Designing a nanobody against a Nudix hydrolase domain

A surface that mixes exposed hydrophobic side chains with acids and bases poses a double problem: a binder must cover the nonpolar parts while offering partners to the polar groups it takes out of water. The site considered here, on a Nudix hydrolase domain-containing protein from the Terrabacteria group, is such a surface, assembled from helices, strands and loops.

The target sequence is: MGRKDYYHEPDAPKPNSIIPAASAVVLNHDGKILLHKRKDNALWSLPGGAMELGESIEKTIIREVKEETGLDVMVEKLIGIYTDPGHLIAYDDGEIRQQFSICFECKVTGGELSVSDESHQVGFFGVEEIEQLDMHPAQRIRINDYLKQQDRAFIR

The starting nanobody is: QVQLVESGGGLVQAGGSLRLSCAASGRTSSIYNMGWFRQAPGKEREFVAAIYSRSGNTYYADSVKGRFTISRDNAKNTVYLQMNSLKPEDTAVYYCAALVDDDDDDTNTFRTYWGQGTQVTVSS

Structure prediction before any mutation:
């Protein structure tokens, strides 16, 4: 249904909601990154989603990776916290969501890679391949930070 | 910084065609995608079409698929919207937009730049 993203626009609406979410850079043994191509927008995305009541943010990302890709993962480290007030998401019901997303680096510990009903494709991609992919800007930002290989987590 | 200038709007009869142009200037190498949005009187601005800079892939709103084609001339930093089989409900101000990747030392973000808009009016 209707979703409109605003990126540092002077006429953007004021936020009225914050929903914590997680995303993951999941690495295989070759250092390639797990992505899935969503059916709803045909854009490549990191696995992730909103935190549910009653779960920690670590449980959130493990659950979301399993649901979206079939893989079991463990969290290795924090890549960054993404709270850019210039990125807003407006929904048809009047919610105007401010970003609050936590991105983790994860490694595969099990499971079998599978394409969920909400995805066209799923797979592992190298850095050069990723540059050619059409991605939602928020996902591109998180990958850009991961690729800088900074020891300290990003606070955005 | 990126500046966008639209042209090509006008009045056309239903079933007709128009071609919109959007010339980009400034830091155009940082453009991640460009596209078109439209806003009819009393309605919210809605997505029409986009083209990605690296892949060249194109995306369309369902309401315009098969009738509109977005294309790009990289040498001129210009994006086009070919609008065929126009309907009265296509009447709107059409805005060019560019999404710019602002990944420098401390900012790593995206920013949308807009053109001034061009009026398209489709008569019955």
């Amino acid at each position: 249904m209707g979703r409109k993203d605003y990126y540092h626009e002077p006429d953007a609406p004021k936020p009225n909601s914050i929903i914590p979410a997680a995303s993951a850079v999941v690495l295989n043994h070759d250092g390639k990154i797990l992505l899935h191509k969503r059916k709803d927008n045909a854009l490549w995305s990191l696995p992730g989603g909103a935190m549910e009541l009653g779960e920690s943010i670590e449980k959130t990302i493990i659950r979301e990776v399993k649901e979206e890709t079939g893989l079991d993962v463990m969290v290795e480290k924090l890549i960054g916290i993404y709270t850019d007030p210039g990125h807003l998401i407006a929904y048809d019901d009047g919610e105007i969501r401010q970003q609050f997303s936590i991105c983790f680096e994860c490694k595969v510990t099990g499971g079998e890679l599978s394409v969920s009903d909400e995805s066209h494709q799923v797979g592992f991609f190298g850095v050069e391949e990723i540059e050619q992919l059409d991605m939602h800007p928020a996902q591109r930002i998180r990958i850009n930070d991961y690729l800088k290989q900074q020891d300290r987590a990003f606070i955005r | 910084q990126v500046q966008l200038v639209e042209s090509g709007g006008g009045l056309v009869q239903a079933g007709g065609s128009l071609r919109l142009s959007c010339a980009a200037s400034g830091r155009t190498s940082s453009i991640y995608n460009m596209g078109w949005f439209r806003q009819a009187p009393g309605k919210e601005r809605e997505f029409v079409a986009a083209i990605y800079s690296r892949s060249g892939n194109t995306y369309y709103a369902d309401s315009v698929k098969g009738r509109f084609t977005i294309s790009r001339d990289n040498a001129k930093n210009t994006v086009y919207l070919q609008m065929n089989s126009l309907k009265p409900e296509d009447t709107a101000v059409y805005y060019c937009a560019a999404l710019v990747d602002d990944d420098d030392d401390d900012t790593n973000t995206f920013r949308t730049y807009w053109g001034q808009g061009t009026q398209v009016t489709v008569s019955s």

Every structure and binding outcome here is predicted by computer, and none is measured. Residues are numbered sequentially along each chain, without an antibody numbering scheme.

In the starting model, the binder's CDR2 loop gathers around target Leu43 and Asp134. Its CDR3 loop meets target Tyr7 and the helical stretch from Pro137 to Lys148, while its framework lies against the target's N-terminal segment. Every replacement is made in the binder, and each mutant is built from and compared with the reference, the best design so far.

The first mutant has histidine in place of Tyr52, and predicted affinity falls sharply. This CDR2 tyrosine rests against target Leu43 and Asp134, whereas the histidine version cannot be placed reliably on the target. A smaller, more polar ring probably covers the leucine less well.

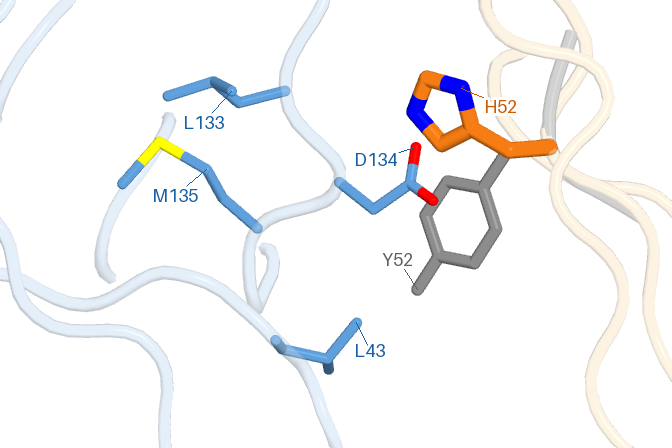
Histidine (orange) in place of Tyr52 (gray), laid onto the reference pose, with target Leu43, Leu133, Asp134 and Met135 in blue. In every panel, a dashed line is a polar contact in that particular model; the discussion ignores those that don't recur across predictions.

Leucine in place of Tyr59, also in CDR2, is predicted to be very damaging. The tyrosine lies against target Leu43 and Asp134 and hydrogen-bonds to the aspartate. With leucine, no dependable complex emerges. Leucine keeps the hydrophobic character but gives up both the ring and the hydroxyl, and either loss could matter.

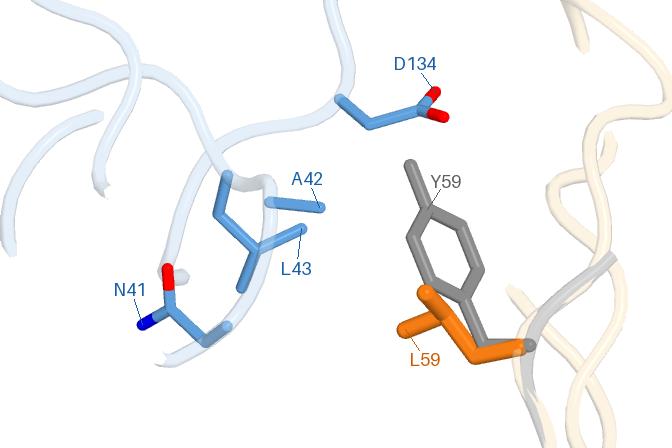
Leucine in place of Tyr59, laid onto the reference pose beside target Asn41, Ala42, Leu43 and Asp134.

With glutamine in place of Asp106 in CDR3, predicted affinity is essentially unchanged. The aspartate only grazes target Arg156, while the glutamine hydrogen-bonds to it through the backbone, something that needs no particular side chain. Binder Thr109 also gains packing with target His8, and binder Thr112 a hydrogen bond to target Glu9. These additions bring no net benefit, so the starting design remains the reference.

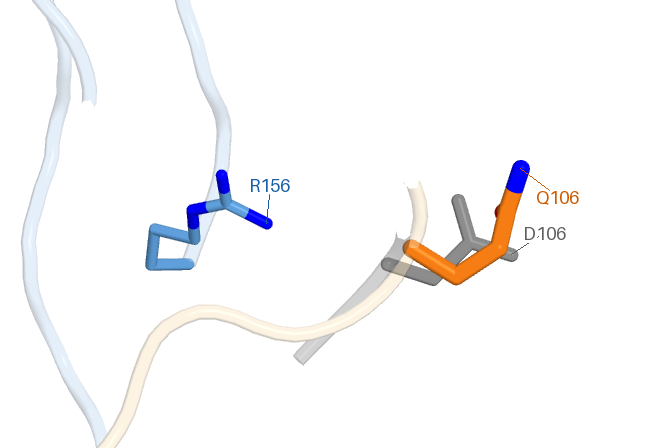
Glutamine in place of Asp106, with target Arg156.

Glycine in place of Phe110 makes the modelled interaction far weaker. This CDR3 ring contacts target Tyr7, Pro137, Arg140 and Ile141, bridging the N-terminal segment and the helix. Without it, the binder's position becomes uncertain. Glycine presumably leaves this largely nonpolar patch uncovered and may also loosen the loop.

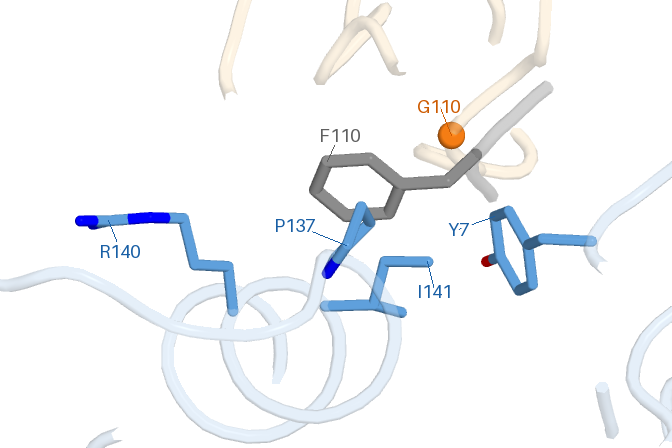
Glycine in place of Phe110, with target Tyr7, Pro137, Arg140 and Ile141.

Tyrosine in place of Asp106 is predicted to improve binding. Like the aspartate, it only brushes target Arg156, so its own contacts do not explain the gain. Elsewhere, binder Glu44 gains a hydrogen bond to target Tyr6, and binder Arg45 and Trp114 settle against target Pro10. Binder Thr109 loses its hydrogen bonds to target His8 and Asp84, and binder Arg111 no longer rests on that histidine. The benefit may therefore come indirectly, from better seating of the framework. This mutant becomes the reference.

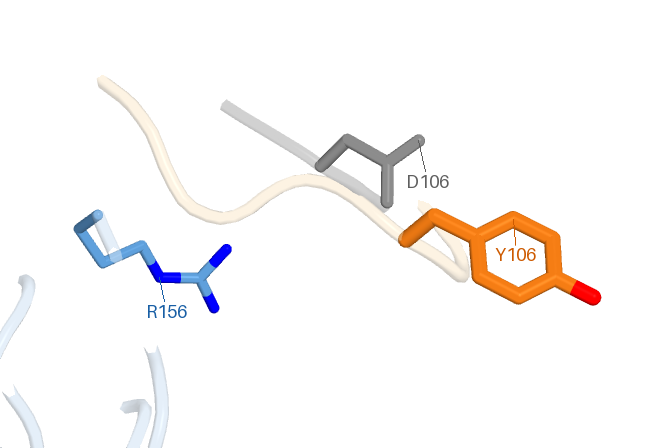
Tyrosine in place of Asp106, with target Arg156.

The next mutant combines proline in place of Asn108 with tyrosine in place of Phe110, and predicted affinity falls steeply. In the reference, Asn108 lies against target Ile141 and hydrogen-bonds to its backbone, as well as to target Asn144 and Asp145. Proline exchanges all this for contact with target Arg156. The new tyrosine keeps the old ring's partners except target Arg140, and binder Arg45 leaves target Pro10. This mutant alone cannot divide the cost between the two replacements.

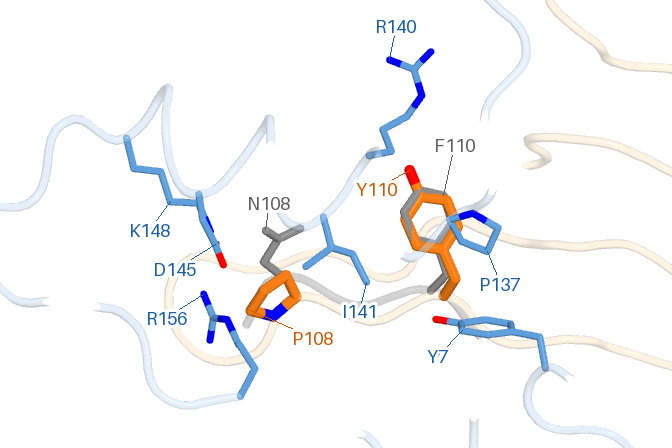
Proline in place of Asn108 and tyrosine in place of Phe110, with target Tyr7, Pro137, Arg140, Ile141, Asp145, Lys148 and Arg156.

Asparagine in place of Tyr52, together with histidine in place of Phe110, is predicted to impair binding severely. The original rings cover target Leu43 and the patch around target Pro137, respectively, and the mutant has no trustworthy docked arrangement. Making both side chains smaller and more polar plausibly weakens both contacts, though their effects cannot be separated.

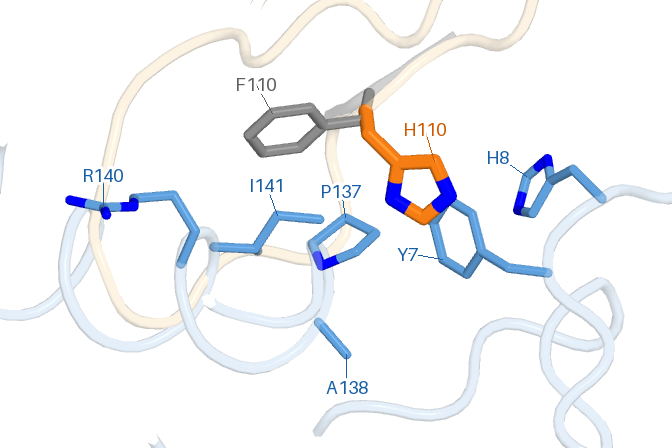
Histidine in place of Phe110, laid onto the reference pose among target Tyr7, His8, Pro137, Ala138, Arg140 and Ile141.

With phenylalanine in place of Tyr52, the modelled interaction gets much weaker. Where tyrosine rests on target Leu43 and Asp134, phenylalanine holds no consistent contact in this mutant. The tyrosine shows no hydrogen bond to the target, so its contacts do not explain why removing the hydroxyl costs so much here.

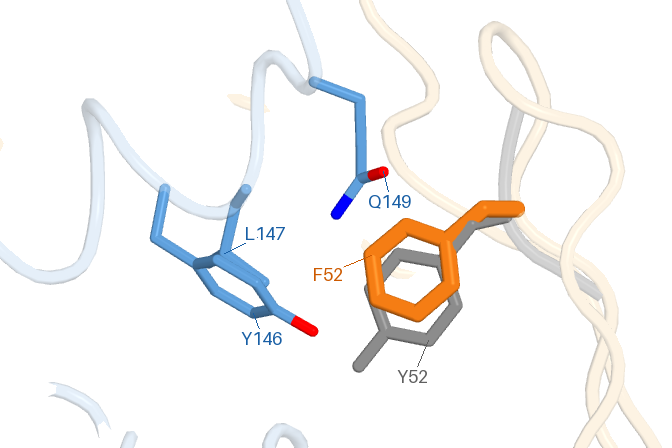
Phenylalanine in place of Tyr52, with the reference binder laid onto the new pose and target Tyr146, Leu147 and Gln149 drawn.

Proline in place of Asn108, now on its own, is predicted to be damaging. The asparagine's hydrogen bonds to target Ile141, Asn144 and Asp145 vanish, and proline finds no lasting partner. The binder shifts, and its Arg45 loses target Pro10. Proline cannot donate a hydrogen bond and also restricts the backbone, which probably makes it a poor match for these polar groups on the helix.

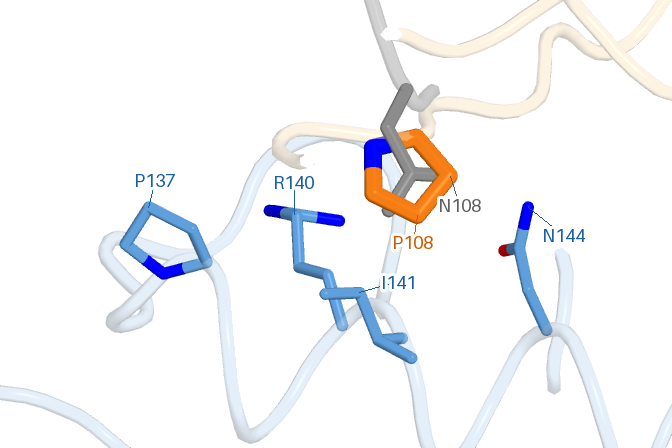
Proline in place of Asn108, with the reference binder laid onto the new pose and target Pro137, Arg140, Ile141 and Asn144 drawn.

When tyrosine in place of Phe110 is the only replacement, predicted affinity falls. The ring still meets target Tyr7, Pro137, Arg140 and Ile141. Binder Tyr32 gains contact with target Arg140, while binder Arg45 parts from target Pro10. The added hydroxyl may be awkward to accommodate on a mostly nonpolar patch. This replacement and the proline at 108 each cost less alone than they do together.

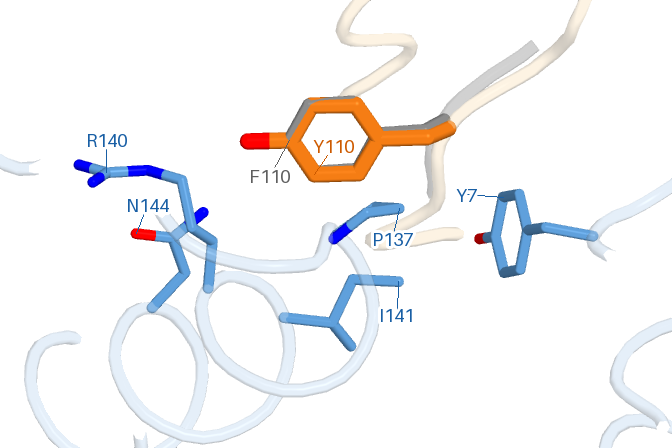
Tyrosine in place of Phe110, with target Tyr7, Pro137, Arg140, Ile141 and Asn144.

Arginine in place of Tyr52 is predicted to impair binding greatly. The ring's contact with target Leu43 and Asp134 gives way to an unresolved binding position. Arginine could in principle pair with the aspartate, but a flexible, charged chain seems a poor substitute for a ring lying against leucine.

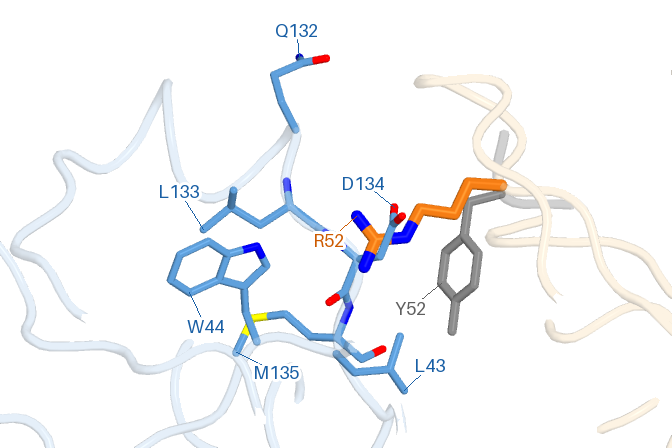
Arginine in place of Tyr52, laid onto the reference pose near target Leu43, Trp44 and Gln132 through Met135.

Lysine in place of Ser55 leaves the modelled interaction far weaker. The small CDR2 serine hydrogen-bonds to target Asp134, and the lysine mutant yields no convincing complex. Binder Asn57 and Tyr59 also bond to that aspartate, so a long side chain may not fit, even with a complementary charge.

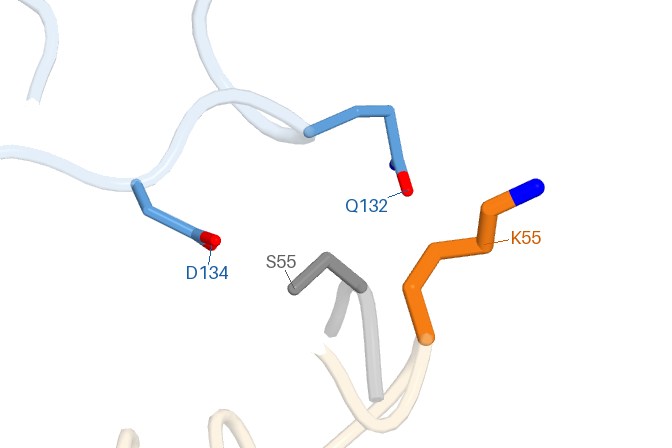
Lysine in place of Ser55, laid onto the reference pose beside target Gln132 and Asp134.

Pairing leucine in place of Tyr59 with serine in place of Asn108 makes predicted affinity fall sharply. The original residues hydrogen-bond to target Asp134 and to the helix around target Ile141, respectively, and the mutant cannot be positioned with confidence. The leucine is very damaging by itself in the starting design's model, so little can be concluded about the serine.

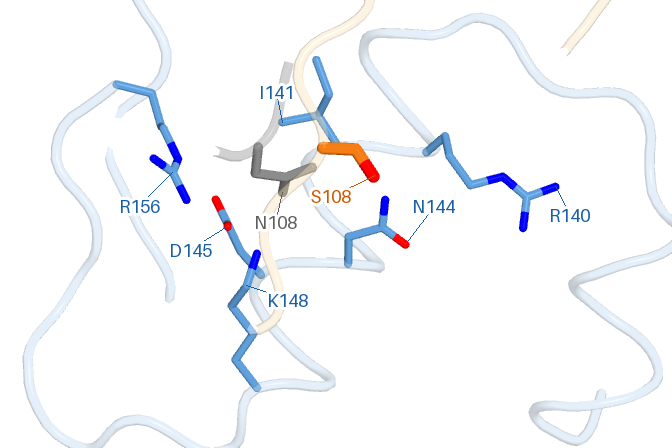
Serine in place of Asn108, laid onto the reference pose with target Arg140, Ile141, Asn144, Asp145, Lys148 and Arg156.

Phenylalanine in place of Thr112, in CDR3, is predicted to be highly damaging. In the reference, the threonine makes only glancing contact with target Tyr7 and His8. The mutant docks differently, with the phenylalanine against target Val127 and Glu128. The loss probably reflects this changed arrangement as a whole.

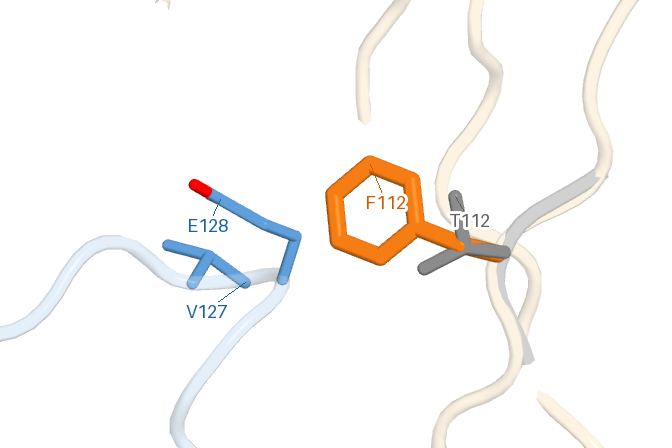
Phenylalanine in place of Thr112, with the reference binder laid onto the new pose and target Val127 and Glu128 drawn.

With tryptophan in place of Thr112, predicted affinity rises. The threonine's light touch becomes a hydrogen bond to the backbone of target Tyr7 and packing against target His8. Tryptophan offers a broad ring and an NH donor, which may suit a segment presenting both a histidine and accessible backbone. Given the phenylalanine result, aromatic bulk alone seems insufficient. Trp112 joins Tyr106 in the reference.

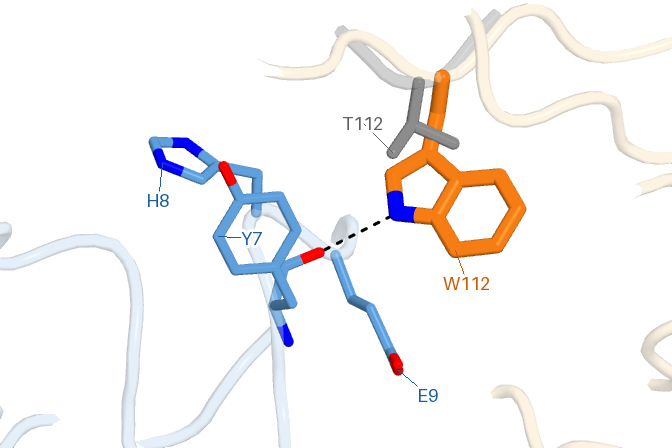
Tryptophan in place of Thr112, with target Tyr7, His8 and Glu9.

Phenylalanine in place of Tyr52, combined with glutamine in place of Asp105, is predicted to be advantageous. This time the phenylalanine lies on target Leu43 and Asp134 just as tyrosine does. In CDR3, the glutamine lightly touches target Lys148, whereas the aspartate has no stable target contact. These small differences do not explain the gain. The mutant differs from the earlier Phe52 mutant by both Gln105 and Trp112, so either might account for the reversal, and neither new replacement can take sole credit. Both are carried forward.

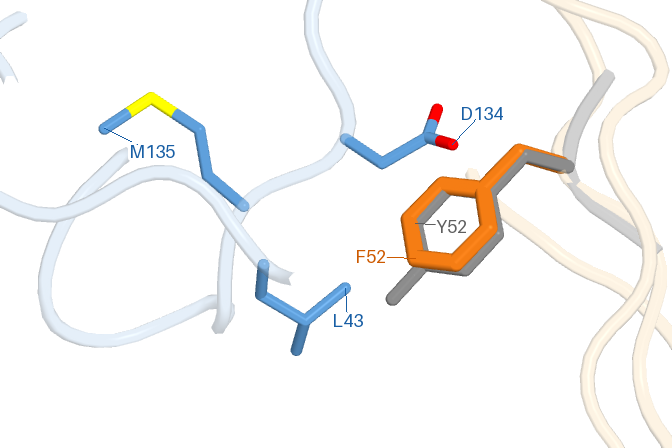
Phenylalanine in place of Tyr52, with target Leu43, Asp134 and Met135.

Isoleucine in place of Tyr106, along with leucine in place of Phe110, makes the modelled interaction much weaker. In the current reference, Tyr106 hydrogen-bonds through its backbone to target Arg156, and Phe110 covers target Tyr7, Pro137, Arg140 and Ile141. The mutant has no reliable placement. Loss of the ring at 110 is a plausible cause, given the other results there, but the isoleucine may contribute.

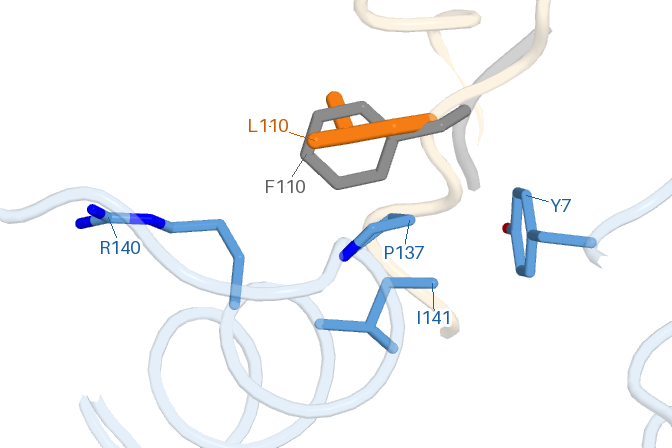
Leucine in place of Phe110, laid onto the reference pose with target Tyr7, Pro137, Arg140 and Ile141.

The best design overall carries phenylalanine in place of Tyr52, glutamine in place of Asp105, tyrosine in place of Asp106 and tryptophan in place of Thr112. Its predicted binding is far better than that of the starting nanobody, and its interface is modelled with confidence.

Its sequence is: QVQLVESGGGLVQAGGSLRLSCAASGRTSSIYNMGWFRQAPGKEREFVAAIFSRSGNTYYADSVKGRFTISRDNAKNTVYLQMNSLKPEDTAVYYCAALVDDDDQYTNTFRWYWGQGTQVTVSS

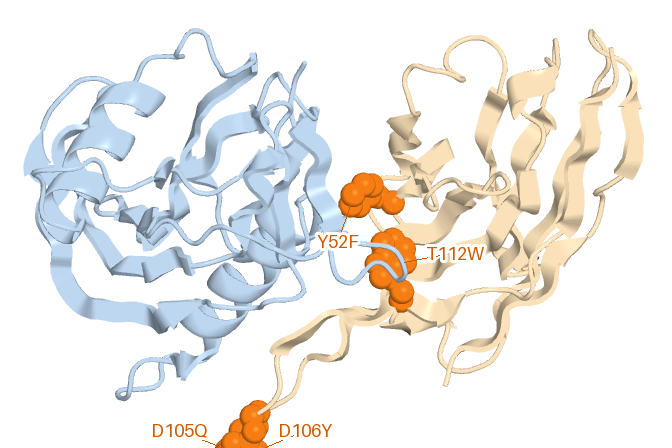
The whole final complex, with the target in pale blue, the binder in pale orange and the side chains that differ from the start as orange spheres.

The predictions favor a binder that sets aromatic rings on this target's nonpolar patches and surrounds them with compact hydrogen-bonding groups. In CDR3, that means phenylalanine at 110 against target Tyr7, Pro137, Arg140 and Ile141, with asparagine at 108 bonding to the same helix. In CDR2, it means Ser55, Asn57 and Tyr59 around target Asp134, and a six-membered aromatic ring at 52 over target Leu43. Tyrosine serves there in several backgrounds, while phenylalanine is favored only in the design that also has Gln105 and Trp112.

Around this core, the models favor tryptophan at 112 against target Tyr7 and His8, and tyrosine at 106, whose benefit appears indirect. Binder Glu44, Arg54 and Asp103 add salt bridges to target Lys4, Glu131 and Lys148, respectively, although no mutant tests them. The predictions argue against shrinking the rings at 52, 59 or 110, adding a hydroxyl at 110, placing proline at 108 or phenylalanine at 112, and introducing long, positively charged side chains at 52 or 55 simply because target Asp134 is close.